# Nanobody substitutions against a DUF4783 domain-containing protein

The target is a DUF4783 domain-containing protein from a Bacteroidia bacterium.

Target sequence: MKHLSSFTKCSALFALLMLANLSFALAQPNAKVENAFAAGDAAELALLFNSTVEIRILDEENVYAKQQAAVVLDTFFRKYSPSSFSVQHRNNRDNNSFIIGTLQCQSDSFRVSIFLKDSNATQKITQISISKAANF

Starting nanobody, numbered sequentially along the chain: EVQLVESGGGLVQAGGSLGLSCSASGLTSPLIEMGWYRQAPGKQREFVARIVEGGYKDYADTVKGRFTISRDNAKNTVYLQMNSLKPEDTAVYYCSSFDDDDDEYWGQGTLVTVSS

Every structure and outcome here comes from computational prediction, with nothing measured in the lab.

## 1. Tyr56Asn

The binder's Tyr56, in CDR2, rests against target Phe115 and Gln127. With asparagine there, the calculation finds little difference, and the parent sequence stays. Asn56 keeps the Phe115 contact and hydrogen-bonds to target Ser129, perhaps offsetting the missing ring.

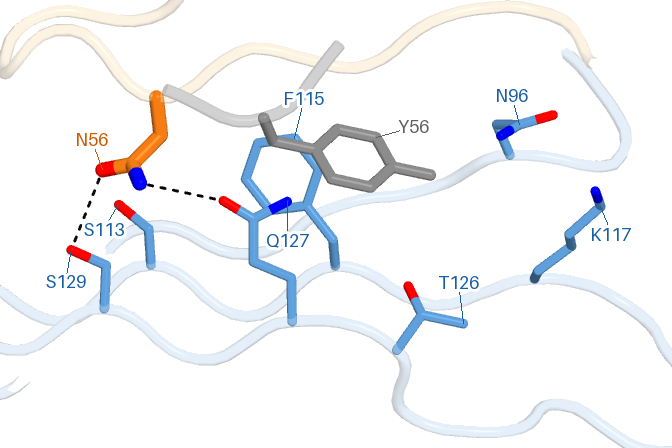
Tyr56Asn near target Phe115, Gln127 and Ser129, with the old side chain gray, the new one orange and target residues blue. The close-ups each come from a single predicted structure, whose polar contacts are dashed; the discussion ignores those that don't recur across predictions.

## 2. Glu53Thr and Asp101Thr

In CDR2, Glu53 lies against target Ile100 and forms a salt bridge with Arg111, while CDR3's Asp101 grazes target His89. The double substitution is strongly disfavored by the calculation and dropped. No reliable complex emerges. Losing the salt bridge is a plausible cause, but the two changes are confounded.

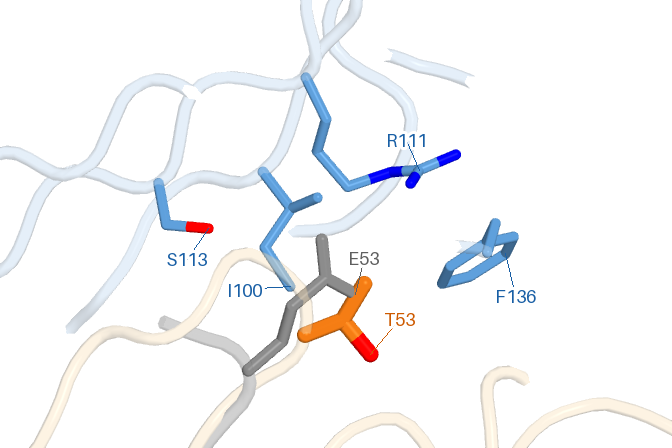
Glu53Thr with target Ile100 and Arg111.

## 3. Glu53Tyr

Here only Glu53, the partner of target Arg111, changes. The variant is a far poorer predicted binder and is discarded. Again the model cannot place the nanobody convincingly. Neither threonine nor tyrosine supplies a negative charge, which suggests that the pairing with Arg111 anchors the complex.

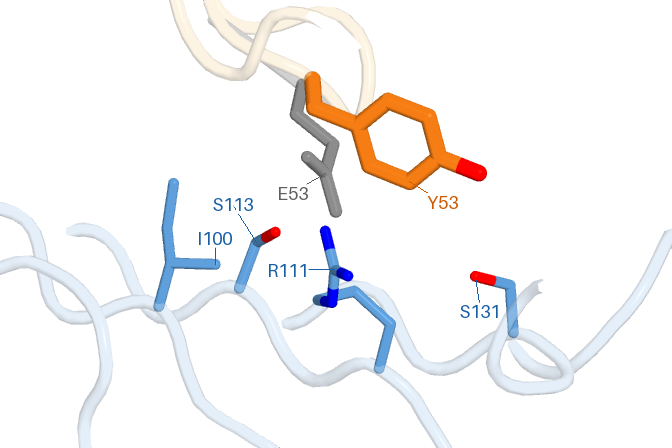
Glu53Tyr with target Ile100, Arg111 and Ser113.

## 4. Asp99His

Asp99, in CDR3, only brushes target His89. Histidine is expected to help, and this variant becomes the parent sequence. His99 is just as peripheral, but binder Leu31 and Met34 now meet target Phe136, and Ile32 reaches target Phe98. The effect seems indirect, possibly from removing one charge in a very acidic loop.

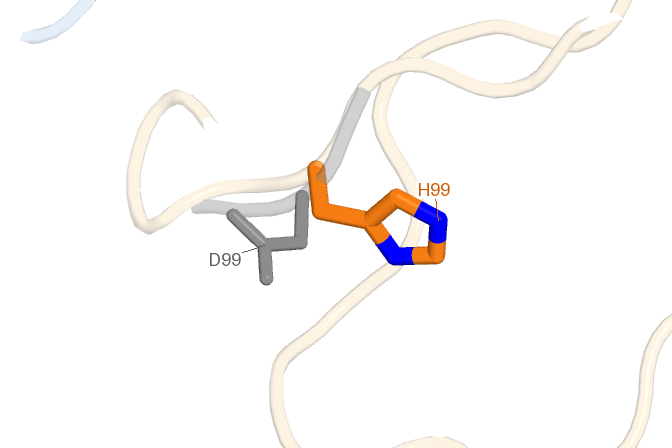
Asp99His, with no target residue near enough to draw.

## 5. Ile32Val, Tyr56Phe, Phe98Leu and Asp102Gln

In the current parent sequence, CDR1's Ile32 touches target His89, Phe98 and Ile100. Tyr56 lies against target Glu54, Gln127 and Ser129 and hydrogen-bonds to the Ile128 backbone. The binder's Phe98 and Asp102, both in CDR3, contact target His89.

The combination is superior by the score, and all four substitutions carry forward. Val32 retains His89, Leu98 scarcely reaches it, Phe56 settles against target Asn96 and Phe115, and Gln102 hydrogen-bonds to the backbone of target Gln88. No single substitution can take the credit.

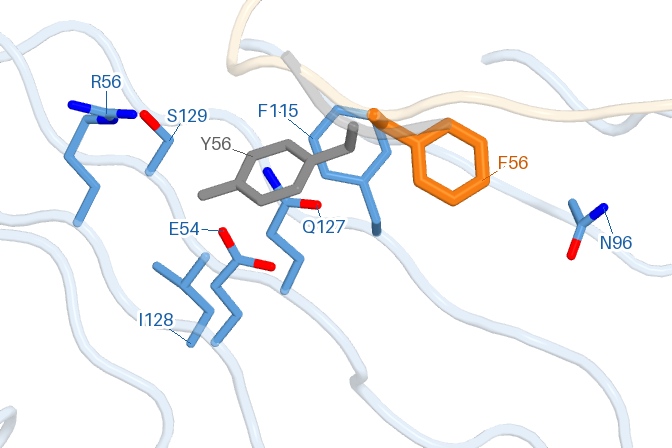
Tyr56Phe among target Asn96, Phe115, Gln127 and Ser129.

## 6. Glu33Met

CDR1's Glu33 makes a salt bridge with target Arg93. Methionine is expected to hurt, so the parent sequence stands. Met33 leans on target Phe98, but the bridge is gone, as are hydrogen bonds from binder Tyr37 to Arg93 and binder Arg50 to target Asn91. In this background, the new packing apparently fails to repay those losses.

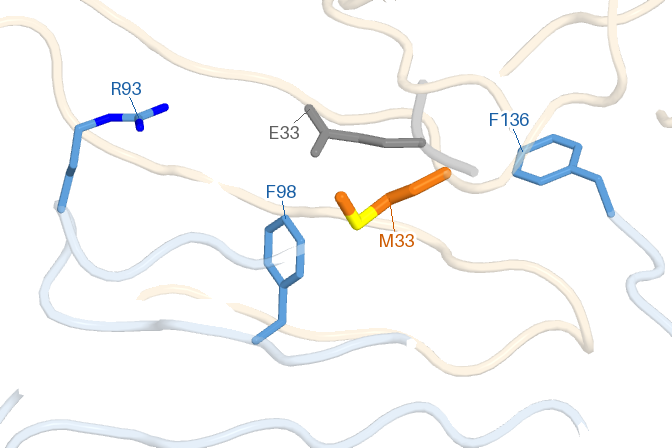
Glu33Met with target Arg93, Phe98 and Phe136.

## 7. Ile51Trp

Ile51, in CDR2, sits against Phe136, the target's last residue. The tryptophan variant is inferior by the score and is set aside. Trp51 finds no stable partner, and binder Leu31 and Met34 lose Phe136 too. The bulky indole probably disrupts the patch that receives this ring.

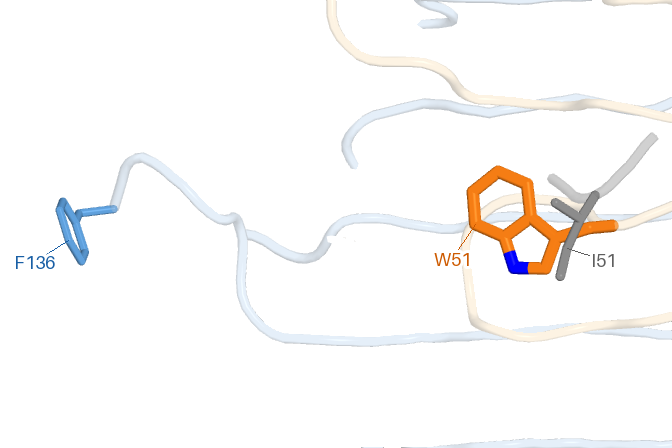
Ile51Trp beside target Phe136.

## 8. Glu33Met and Val52Ile

Glu33 again starts paired with target Arg93, and CDR2's Val52 contacts target Phe98 and Phe115. Together the substitutions give a much better predicted binder, the new parent sequence. Met33 just skims target Phe136, Ile52 keeps both aromatic partners, and binder Phe56 gains target Ile114.

Since Glu33Met alone was disfavored, Val52Ile makes the difference, at least alongside Met33. Its extra carbon may fill the space by the two rings more snugly.

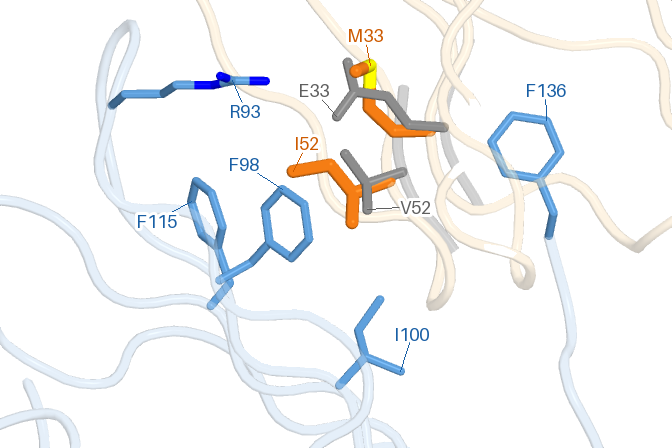
Val52Ile and Glu33Met with target Arg93, Phe98, Phe115 and Phe136.

## 9. Ile51Trp

Ile51 still touches target Phe136 in the new parent sequence. This time tryptophan is about neutral by the score, and it is not adopted. The same contacts disappear as in variant 7, so they do not explain the different outcome. Perhaps the interface now depends less on the target's tail.

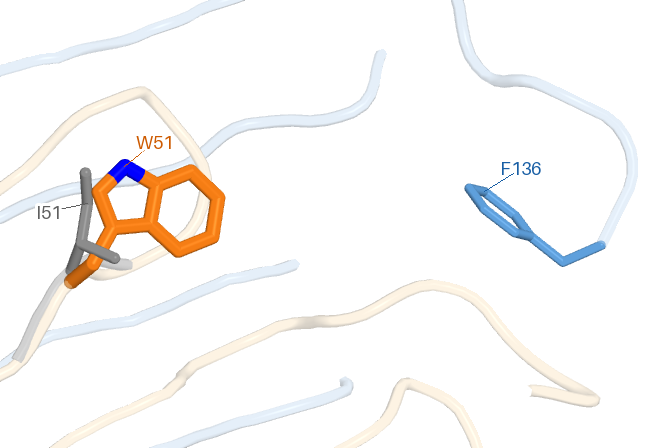
Ile51Trp and target Phe136.

## 10. Arg50Ala and Asp58Ser

Both positions belong to CDR2. Arg50 hydrogen-bonds to target Asn91 and the Asn96 backbone and lies against target Phe98. Asp58 hydrogen-bonds to target Asn95 and Asn96 and touches Phe115.

The calculation disfavors the pair, and neither is kept. The nanobody shifts, leaving Ala50 without a lasting contact, while Ser58 touches Phe115 and bonds to target Gln127. The shorter side chains likely give up a polar network that positions the binder, though their shares cannot be separated.

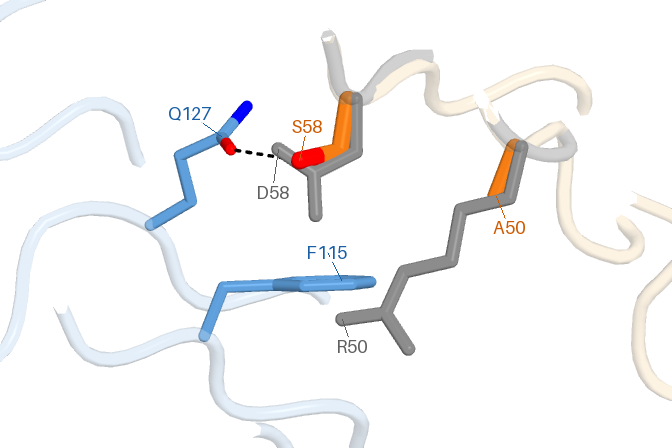
Asp58Ser and Arg50Ala with target Phe115 and Gln127, the old binder laid onto the new pose.

## 11. Ile51Trp and Asp103Asn

Ile51 contacts target Phe136, whereas CDR3's Asp103 has no regular partner. Predicted binding is essentially unchanged, and the parent sequence remains. Neither new residue engages the target. The result resembles Ile51Trp alone, suggesting that the charge at 103 matters little.

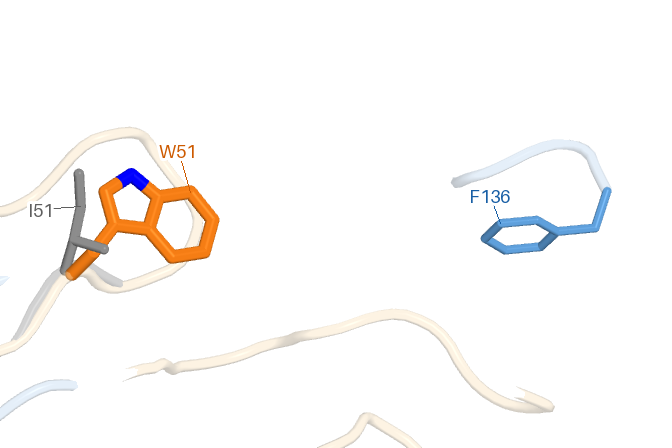
Ile51Trp next to target Phe136.

## 12. Pro30Ser, Arg50Thr, Phe56Ser and Leu98Phe

CDR1's Pro30 touches target Ala134, and Arg50 holds target Asn91, Asn96 and Phe98. Phe56 covers target Ser113 to Phe115 and Gln127 to Ser129, while Leu98 lightly meets target His89 and Phe98.

This set is expected to hurt badly and is rejected. The model offers no trustworthy arrangement. Shrinking two well-connected side chains, Arg50 and Phe56, is a likely cause, but none of the four is isolated.

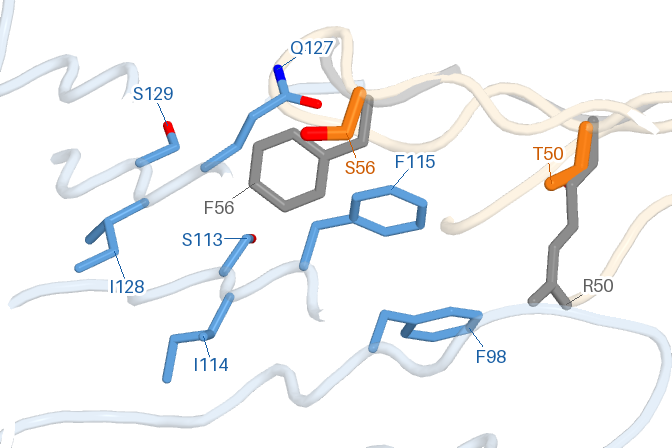
Phe56Ser and Arg50Thr near target Phe98, Phe115 and Gln127, the variant laid onto the earlier design's pose.

## 13. Gln102His

The binder's Gln102 hydrogen-bonds to the backbone of target Gln88. Histidine yields a poorer predicted binder, so glutamine stays. His102 rests on target His89 instead, and its stiffer side chain may be unable to reach the backbone partner.

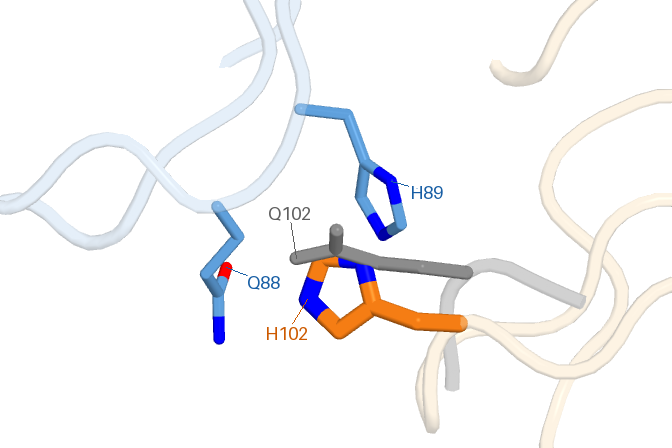
Gln102His with target Gln88 and His89.

## 14. Leu98Ile

The binder's Leu98 makes only glancing contact with target His89 and Phe98. The calculation hardly distinguishes the two isomers, and leucine is retained. Ile98 is similarly loose against target His89 and Asn91, consistent with a position where branching matters little.

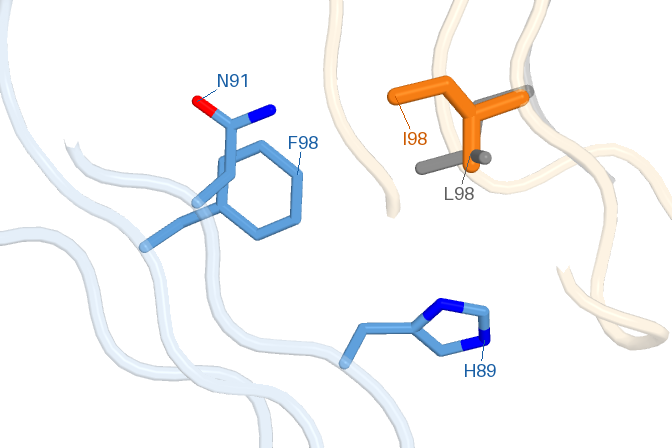
Leu98Ile with target His89, Asn91 and Phe98.

## 15. Leu31Val

Leu31, in CDR1, is one of the residues around target Phe136. Valine is expected to make no real difference and is not carried forward. Val31 still reaches the ring, so a smaller aliphatic side chain seems adequate.

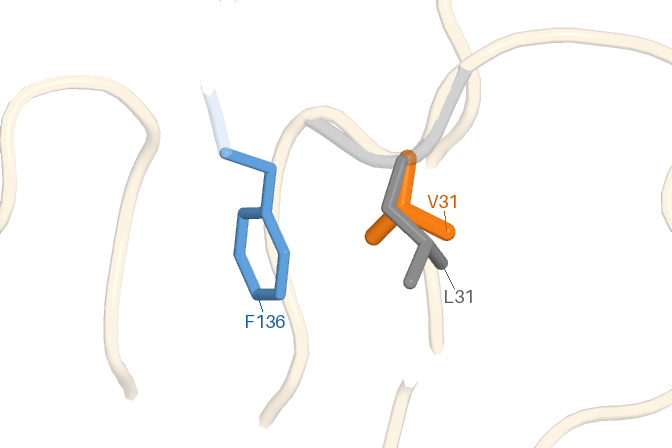
Leu31Val beside target Phe136.

## 16. Phe56Tyr

Phe56 spreads across the target strands bearing Phe115 and Gln127. Restoring the original tyrosine is far inferior by the score, and phenylalanine stays. Tyr56 keeps Phe115 and Gln127 but loses target Ser113, Ile114, Ile128 and Ser129.

The hydroxyl probably prevents the ring from seating as closely. That snug fit seems to depend on the later background, since tyrosine and asparagine were interchangeable at the start.

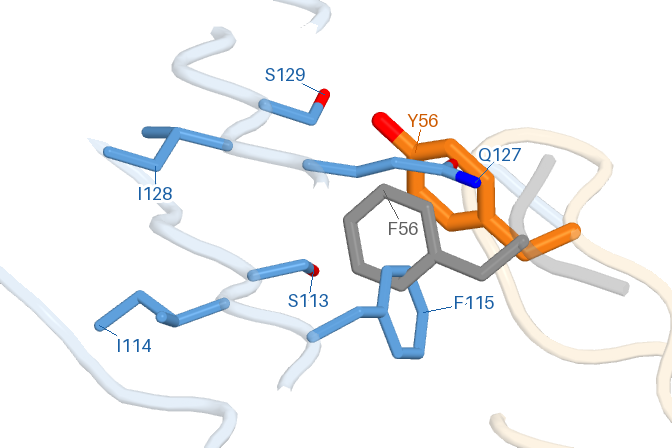
Phe56Tyr with target Ser113 to Phe115 and Gln127 to Ser129.

## 17. Leu31Val and Ile51Trp

Binder Leu31 and Ile51 both touch target Phe136. The double variant is level with the parent sequence by the score and does not replace it. Both positions lose the ring, while binder Pro30 picks it up, suggesting that the tail can find another resting place.

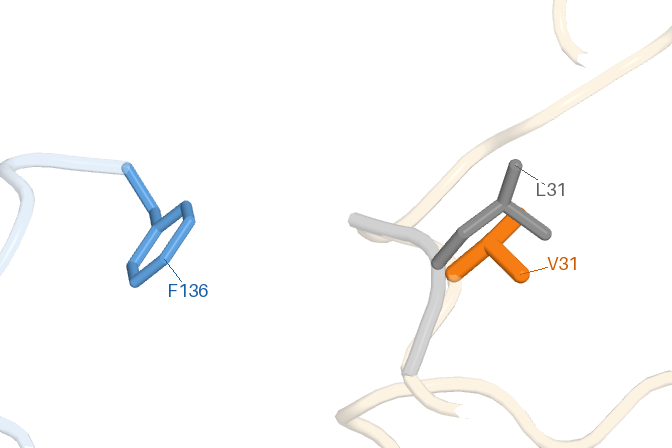
Leu31Val with target Phe136.

## What the target wants

The best design is variant 8, a far better predicted binder than the start, with a confidently modelled interface. It carries Ile32Val, Glu33Met, Val52Ile, Tyr56Phe, Phe98Leu, Asp99His and Asp102Gln.

Final sequence: EVQLVESGGGLVQAGGSLGLSCSASGLTSPLVMMGWYRQAPGKQREFVARIIEGGFKDYADTVKGRFTISRDNAKNTVYLQMNSLKPEDTAVYYCSSLHDDQDEYWGQGTLVTVSS

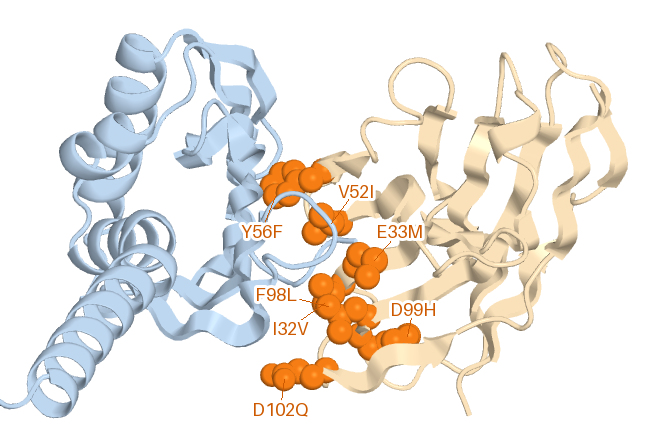
The whole final complex, target pale blue and binder pale orange, with side chains that differ from the start as orange spheres.

The predictions favor an interface carried by CDR2. They call for isoleucine at 52 against target Phe98 and Phe115, phenylalanine at 56 across the neighbouring strands, and an acidic residue at 53 facing target Arg111. Binder Arg50 and Asp58, tested only in combinations, supply hydrogen bonds to target Asn91, Asn95 and Asn96. In CDR3, Gln102 reaches the target's Gln88 backbone, and the untested Asp100 adds another salt bridge to Arg111.

The calculations argue against removing the charge at 53, adding a hydroxyl to Phe56 in the final background, shortening 50 and 58 together, placing histidine at 102, or introducing Met33 without Ile52. Binder positions 31, 51, 98 and 103 look more forgiving in the final design, although tryptophan at 51 never brings a predicted gain.